Nanobody variants against a TetR family regulator

The target was a TetR family transcriptional regulator from Bacillales.

Target sequence: MPKIVDHEKQKQLVAEAAWRIIRRDGLERVSVRYVAEEAGLSPGSLRHYFNSQSELLEYSMSLVSDRVKNRALQHADDSLLTGITSLTEELLPLDDERRAEMEVWFAFTAKAMSDQILKPLSQQVYREMRGMFTIMIKSLIEYEIAKPDIDPELEAKRLHAMVDGLAIHGISQPEDFTSEQMRAIVLHHLQSLLKDGINIE

Starting nanobody sequence: QLQLVESGGGLVQAGGSLRLSCTASGSSNYMGWFRQGPGKEREFVAVIDVETGETYYVDSVKGRFTISRDNAKNTLYLQMNSLKSEDTAVYYCAASENPYFVWPYWGKGTRVTVSS

Co-folded model of the target and the binder:
Amino acid sequence: MPKIVDHEKQKQLVAEAAWRIIRRDGLERVSVRYVAEEAGLSPGSLRHYFNSQSELLEYSMSLVSDRVKNRALQHADDSLLTGITSLTEELLPLDDERRAEMEVWFAFTAKAMSDQILKPLSQQVYREMRGMFTIMIKSLIEYEIAKPDIDPELEAKRLHAMVDGLAIHGISQPEDFTSEQMRAIVLHHLQSLLKDGINIE
Amino acid sequence: QLQLVESGGGLVQAGGSLRLSCTASGSSNYMGWFRQGPGKEREFVAVIDVETGETYYVDSVKGRFTISRDNAKNTLYLQMNSLKSEDTAVYYCAASENPYFVWPYWGKGTRVTVSS
């Protein structure tokens, strides 16, 4: 007999329990049993939503993507330079919420290298992030504030690689890559793309 | 310059529904609804990618509000269901060539008041 359950709320509760396990104990401890215990559910109830670690990780990554997109849209009212800076910082482990998201992203990305179920979402996430950085670089060019000789495709790839690298280092080397230092590296990089006399704050 | 004219605001009881419209004088890659409540900053409500039809919503309105567009009429809609007192705001139609920053085109707004 099917029961009326708020499936989306329940799935979100399960994913957040998995996030706590990843942060506390590592990805290898993410199982139907351990996640169910953490969420206060039976393993049978959890299997109704997720049959494997891969499915749970896939859903968790989709939640991260949705959260990042929603925060990005809050910057629509910002000036170009403020908006680019703020959007870039949404992708860095600069507070507890963003740290949890980047930890899920890192676990997902690593697993997707060897897991064919995760590969389509991994490619989609990569393309969406590249598109976001491409829009940033092209906007600097369109508004005539970027240096005239920059290569938009190359600089979008460069910014994407730098932000991913900062996220990884901020998660794994927090004593060396503090929030202040990650912000400073972003500002230093973005400043290097701008015409003389234009300062990013 | 792209002109945006909102209509459909008004007074509605909590739990009720209202449909906002925005007529545009031209096209843009992204269109959206923003709102400013009493004493609050303007906030994102919903955005549509005009080419793909993909939609995005702030969490507080998901499942209650629906953004849509009629291409033939060049009109953007916001269907607002299950309205709450916290939805009381001036609602603005906006348009941009990118979704992330610098939205250059804004309507004058239409007031929505949700009474308890």

All structures and binding outcomes here were predicted by computation, not measured.

The first design changed the binder's valine 47 to isoleucine and tyrosine 100 to phenylalanine. Val47 had rested on target Leu73, and Tyr100 on target Ala72, Leu87, Met132 and Ile135. The variant was predicted to bind less strongly than the starting sequence, which remained the baseline. No reliable pose emerged, and the effects of the added methyl group and the missing hydroxyl could not be separated.

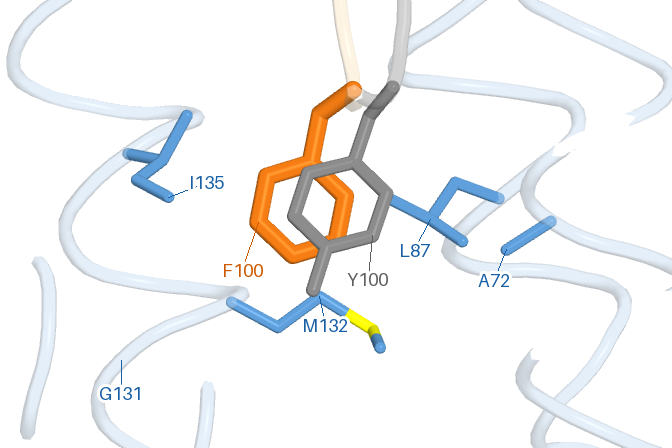
Tyrosine 100 to phenylalanine is overlaid on the earlier pose, with the old side chain gray, the new one orange, and target residues including Ala72, Leu87 and Met132 blue. The close-ups each come from a single predicted structure, whose polar contacts are dashed; the discussion ignores those that don't recur across predictions.

The next design paired asparagine 98 to phenylalanine with tyrosine 100 to phenylalanine. Binder Asn98 had touched target Ile135, part of the nonpolar patch under binder Tyr100. Per the model, the pair probably lowered affinity. The complex could not be placed with confidence, leaving it unclear why two more hydrophobic side chains did not suit this patch.

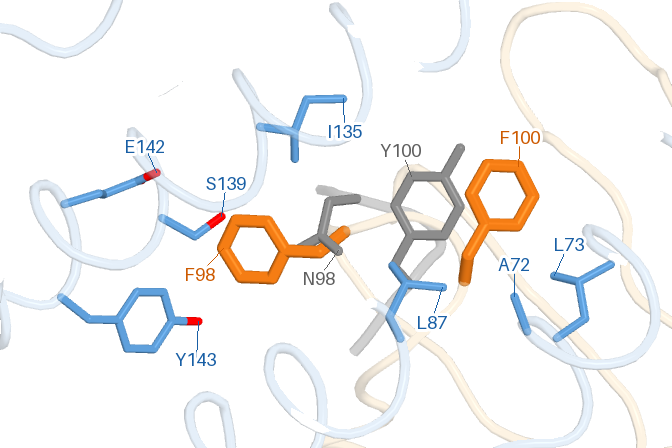
Asparagine 98 and tyrosine 100, each changed to phenylalanine, are shown with target Ala72, Leu87 and Ile135.

Tyrosine 100 to leucine was then tried alone, removing the ring that lay against target Ala72, Leu87, Met132 and Ile135. The prediction was a probable impairment of binding. There was no dependable pose to inspect, but a shorter, branched side chain may have spanned this surface less well.

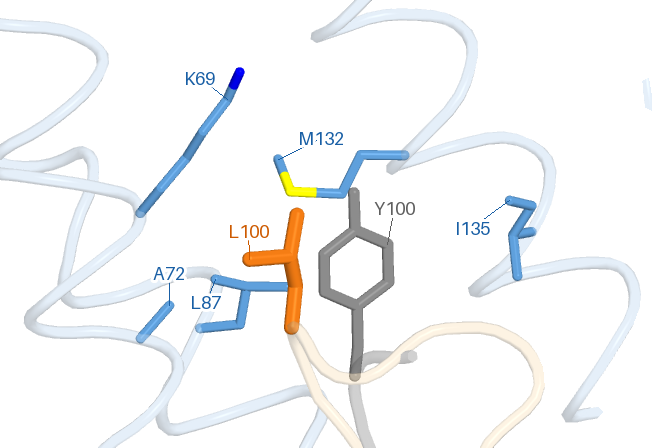
Tyrosine 100 to leucine is shown with target Lys69, Ala72, Leu87, Met132 and Ile135.

Phenylalanine 101 to serine replaced a ring that contacted target Leu80, Gly83, Ile84, Leu87, Ile135, Met136 and Ser139. Set against the baseline, this design was predicted to bind better, and it became the new baseline. Ser101 only grazed target Ala76, Leu87 and Ile135. Elsewhere, binder Arg42 gained a salt bridge to target Asp77 and binder Tyr56 a hydrogen bond to target Lys69, while binder Tyr100 left target Leu87. The bulky ring, despite its many contacts, may have kept the rest of the nanobody from settling against the target.

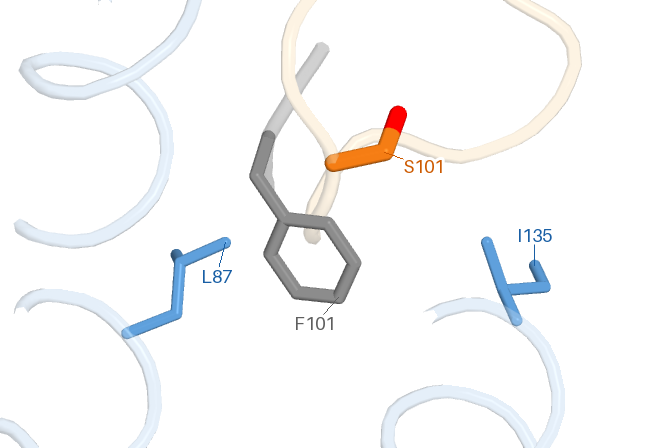
Phenylalanine 101 to serine is shown with target Leu87 and Ile135, the old binder overlaid on the new pose.

With Ser101 in place, tyrosine 100 to arginine was combined with valine 102 to aspartate. Tyr100 had been lying against target Lys69, Ala72, Met129 and Met132, and Val102 against target Asp78. When these replacements were made in the baseline, predicted binding declined sharply. No trustworthy pose resulted. Each new charge may have been repelled by a like charge, at target Lys69 and Asp78 respectively, though neither was tested alone.

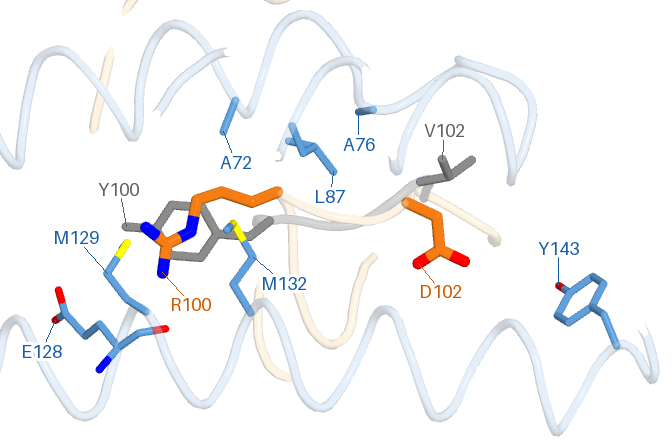
Tyrosine 100 to arginine and valine 102 to aspartate are overlaid on the earlier pose, with target Ala72, Ala76, Met129 and Met132.

A related design changed tyrosine 100 to valine and valine 102 to aspartate, again altering the contacts with the target's two methionines and Asp78. This variant was expected to bind far less strongly. Its pose was uncertain. Valine may have been too short to reach the methionines, the aspartate may have been repelled, or both.

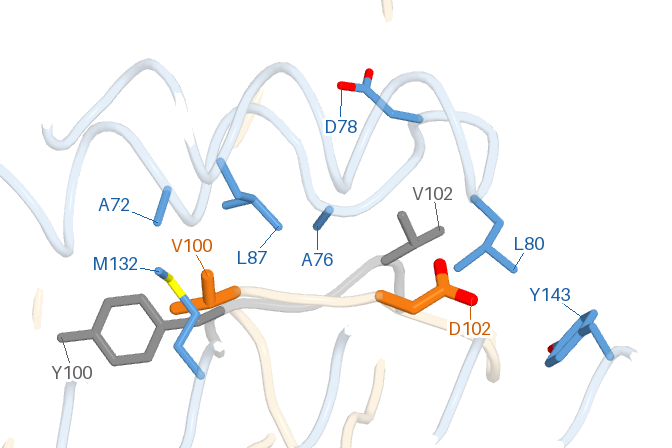
Tyrosine 100 to valine and valine 102 to aspartate are overlaid on the earlier pose, with target Ala72, Asp78, Leu80 and Met132.

Tyrosine 56 to phenylalanine came together with serine 101 to asparagine. Tyr56 had hydrogen-bonded to target Lys69 and leaned on both it and Leu73, whereas Ser101 made only glancing contacts. Per the model, the pair probably lowered affinity greatly. No reliable complex was obtained. Loss of the tyrosine hydroxyl and renewed crowding at binder position 101 were both plausible causes.

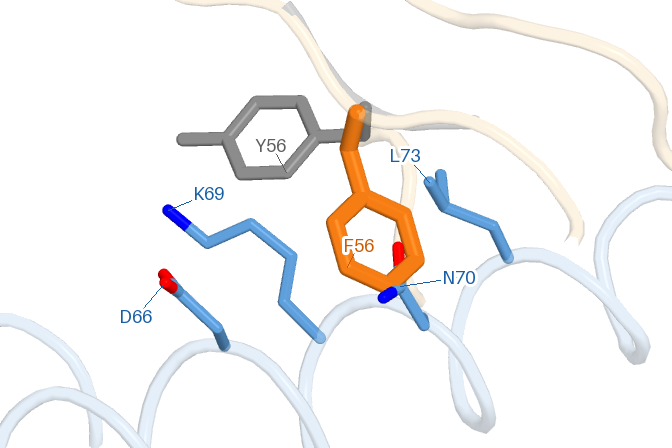
Tyrosine 56 to phenylalanine is overlaid on the earlier pose, with target Asp66, Lys69, Asn70 and Leu73.

Glutamate 54 to lysine reversed the charge of a binder residue that had no consistent contact with the target. The prediction was a probable improvement in binding, and the replacement joined Ser101 in the baseline. Lys54 formed a salt bridge with target Asp66. The likely explanation was that a long, positive side chain could pair with an acidic residue to which glutamate offered no attraction.

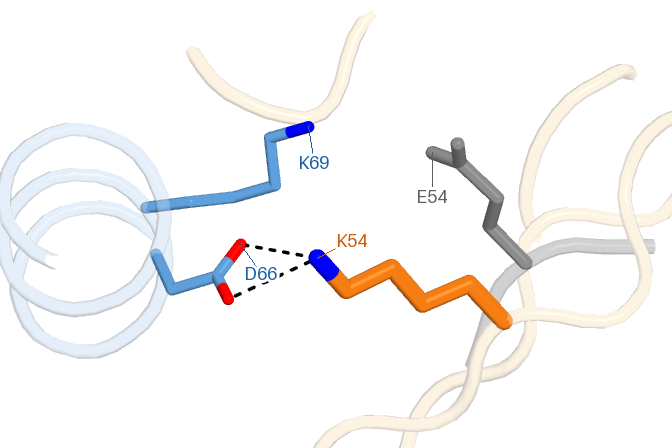
Glutamate 54 to lysine is shown with target Asp66 and Lys69.

Valine 102 to glutamine put a longer, polar side chain where valine had touched Asp78 in a target loop. Compared with the baseline, predicted binding was about equivalent, and valine was kept. Gln102 brushed that loop and nearby target residues, including His75, Leu80 and Leu87, and binder Ser101 settled against target Ile135. These light contacts apparently did no more than replace what valine had provided.

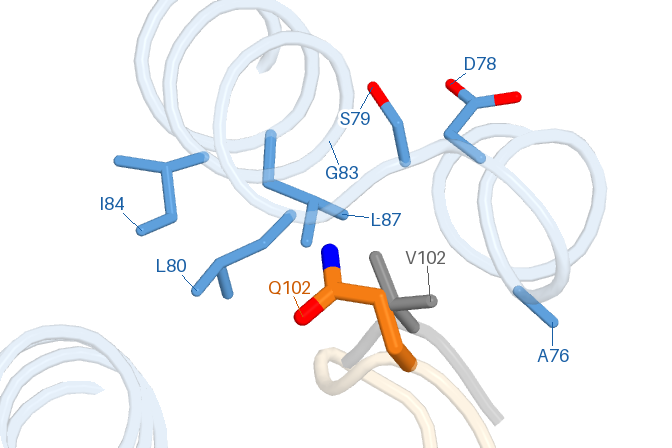
Valine 102 to glutamine is shown with target Ala76, Asp78, Ser79, Leu80 and Leu87.

Tyrosine 56 to histidine changed the ring that lay on target Lys69 and Leu73 and hydrogen-bonded to the lysine. When it was introduced into the baseline, modelled binding fell steeply. His56 barely reached target Asn70 and Leu73, and the pose shifted. New contacts appeared, including a hydrogen bond from binder Ser101 to the backbone of target Met132, but binder Val47, Lys54 and Asn98 lost their respective target partners Leu73, Asp66 and Ile135. The smaller, more polar ring seemed unable to anchor the nanobody on this helix.

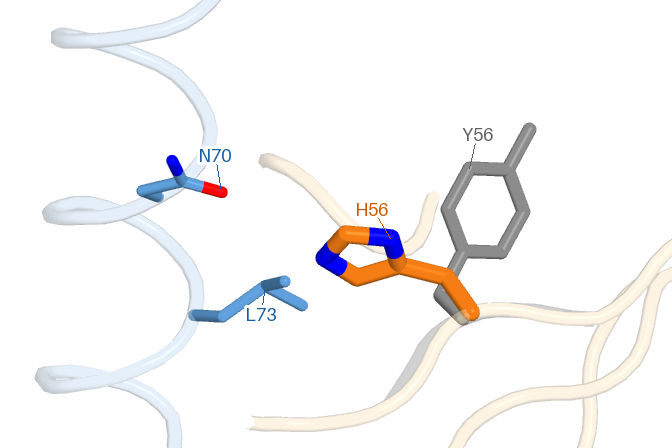
Tyrosine 56 to histidine is shown with target Asn70 and Leu73, the old binder overlaid on the new pose.

Another design combined asparagine 98 to leucine with tyrosine 100 to leucine. Asn98 had touched target Ile135, and Tyr100 target Val68, Lys69, Ala72, Met129 and Met132. The variant was predicted to bind much less strongly. In a shifted pose, Leu98 met target Met132 and Ile135, while Leu100 moved to target Gly83 and Leu87. Binder Arg42 lost its salt bridge, and binder Phe34 left target Ala76. The new hydrophobic contacts probably could not make up for those given away.

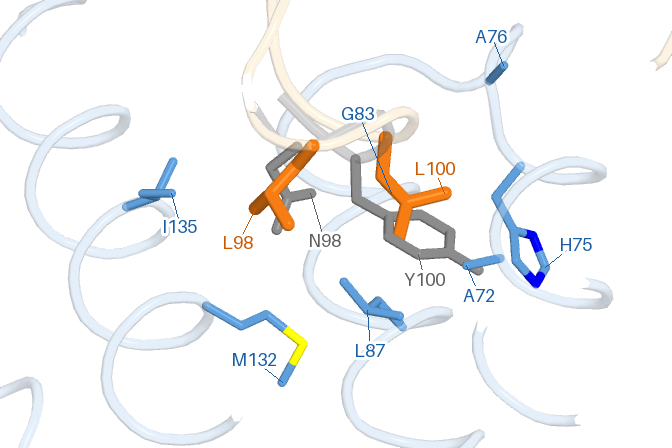
Asparagine 98 and tyrosine 100, each changed to leucine, are shown with target Gly83, Leu87, Met132 and Ile135, the old binder overlaid on the new pose.

Valine 102 to threonine exchanged a methyl group for a hydroxyl on the residue touching target Asp78. Per the model, this probably left affinity unchanged, and the baseline stood. Thr102 kept the same contact. Together with the glutamine result, this suggested that the position tolerated neutral polar side chains.

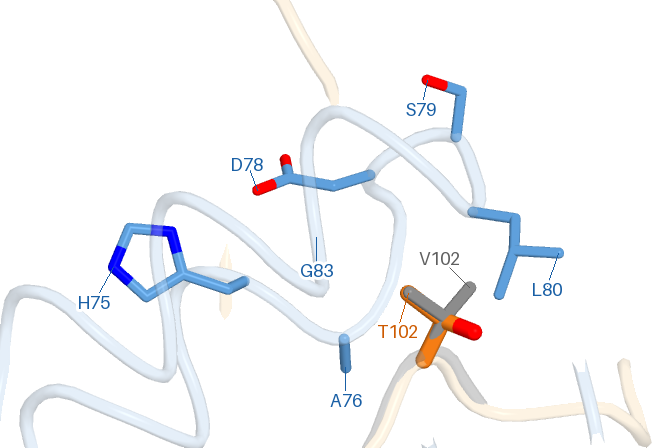
Valine 102 to threonine is shown with target His75, Ala76, Asp78 and Leu80.

Asparagine 98 to phenylalanine was next paired with valine 102 to proline, at positions that had contacted target Ile135 and Asp78 respectively. The prediction was a probable large impairment of binding. Phe98 lay against target Gly131 and Ile135, Pro102 met target Leu80, and binder Tyr100 traded target Val68 for Leu87. Either the ring's bulk or proline's rigid backbone could have distorted the binding loop.

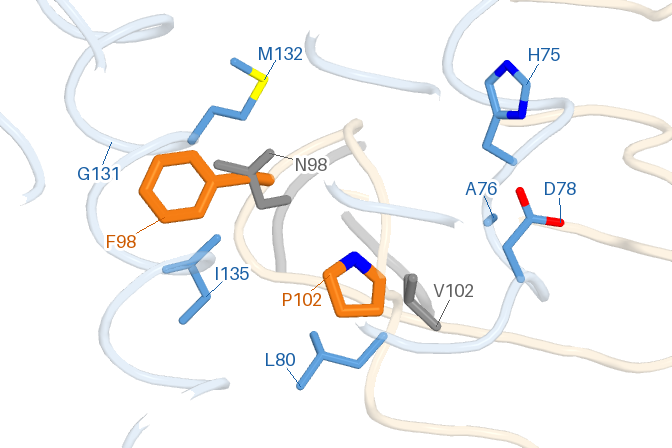
Asparagine 98 to phenylalanine and valine 102 to proline are shown with target Asp78, Leu80, Gly131 and Ile135.

Asparagine 98 to phenylalanine was then made alone, isolating the change beside target Ile135. Against the baseline, computed binding was far worse. Phe98 again reached target Gly131 and Ile135, while binder Tyr100 lost target Val68 and Met129. The ring was therefore sufficient for a large predicted loss without the proline, perhaps because it levered Tyr100 away from its patch.

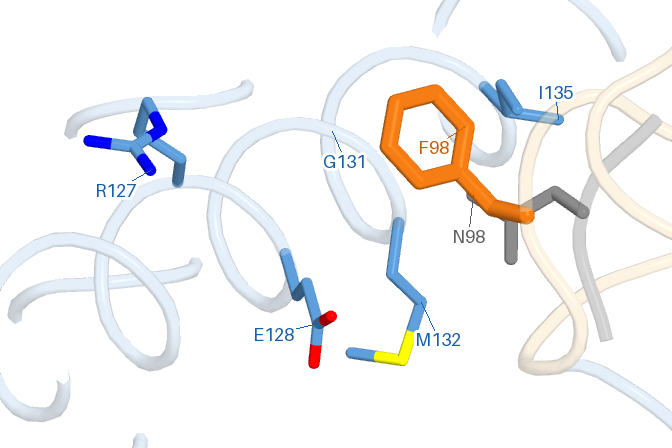
Asparagine 98 to phenylalanine is shown with target Glu128, Gly131, Met132 and Ile135.

Tyrosine 100 to aspartate placed a short, acidic side chain where the ring had covered target Val68, Lys69, Ala72, Met129 and Met132. With this replacement in the baseline, predicted binding dropped greatly. No convincing pose was found. Aspartate probably covered little of this mostly nonpolar surface, and burying its charge would have been costly even near the lysine.

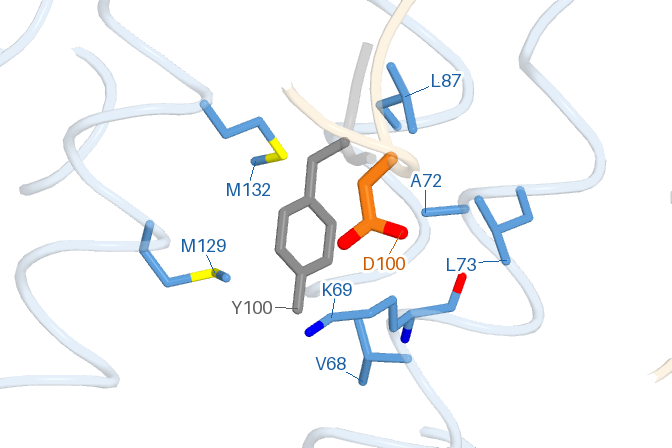
Tyrosine 100 to aspartate is overlaid on the earlier pose, with target Val68, Lys69, Ala72, Met129 and Met132.

Proline 99 to alanine was combined with tyrosine 100 to methionine. Pro99 had touched target Lys69, part of the same patch that Tyr100 covered. The variant was predicted to bind more strongly, and both replacements entered the baseline. Ala99 still touched target Lys69, and Met100 kept all of tyrosine's partners except target Val68, so the contacts alone did not explain the gain. Flexible, unbranched methionine may have fitted more closely, or removing proline may have relaxed the loop. Neither replacement was tested separately.

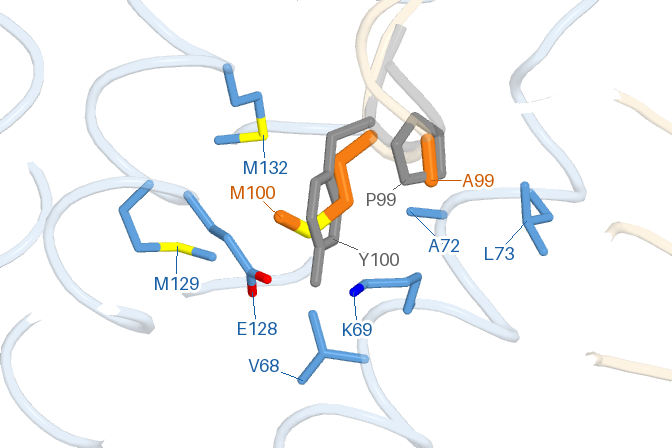
Proline 99 to alanine and tyrosine 100 to methionine are shown with target Lys69, Ala72, Met129 and Met132.

Asparagine 98 to phenylalanine was tried in this altered loop, where Asn98 still rested on target Ile135. Per the model, it probably reduced affinity by a wide margin, and asparagine was retained. The pose was too uncertain to interpret, but the result suggested that the neighboring replacements had not made room for a ring.

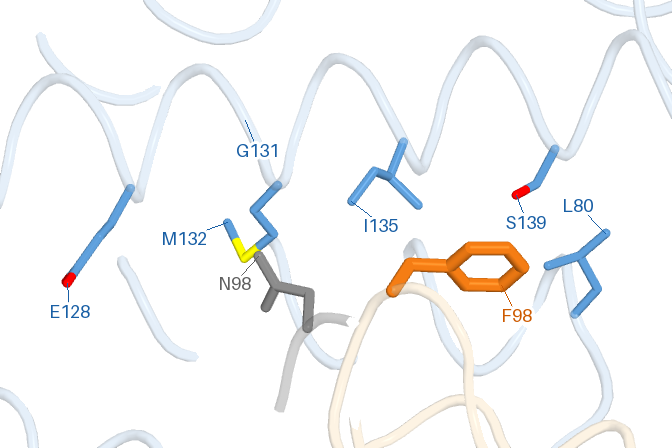
Asparagine 98 to phenylalanine is shown with target Gly131, Met132, Ile135 and Ser139.

The best design overall carried glutamate 54 to lysine, proline 99 to alanine, tyrosine 100 to methionine and phenylalanine 101 to serine. It was predicted to bind far better than the starting nanobody, and its interface was modelled with confidence.

Final sequence: QLQLVESGGGLVQAGGSLRLSCTASGSSNYMGWFRQGPGKEREFVAVIDVETGKTYYVDSVKGRFTISRDNAKNTLYLQMNSLKSEDTAVYYCAASENAMSVWPYWGKGTRVTVSS

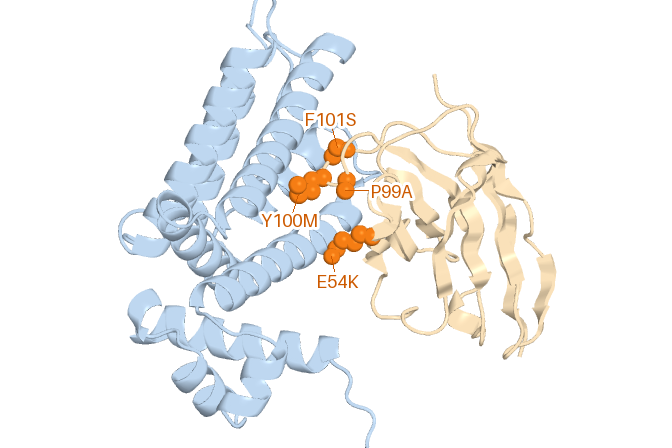
The whole final complex is shown with the target pale blue, the binder pale orange, and the side chains that differ from the start as orange spheres.

The predictions favored a binder that covered the target's helical surface with nonpolar side chains and met its acidic residues with positive ones. Binder Phe34, Phe44, Val47, Trp103 and Trp106 gathered around target Leu73 and Ala76, with a backbone hydrogen bond from Trp103 to that alanine, although none was varied alone. Binder Lys54 and Arg42 formed salt bridges with target Asp66 and Asp77 respectively. Tyrosine was preferred at binder position 56, against target Lys69 and Leu73.

In the binder's long loop, the predictions favored asparagine at 98, alanine at 99 together with a long, uncharged methionine at 100 reaching target Met129 and Met132, and a small serine at 101. Position 102 accepted valine, threonine or glutamine. The predictions argued against phenylalanine at 98 or 101, histidine at 56, and leucine or aspartate at 100. Arginine, valine or phenylalanine at 100 and aspartate or proline at 102 also appeared in poorer designs, but only alongside other replacements, so the case for avoiding them was less certain.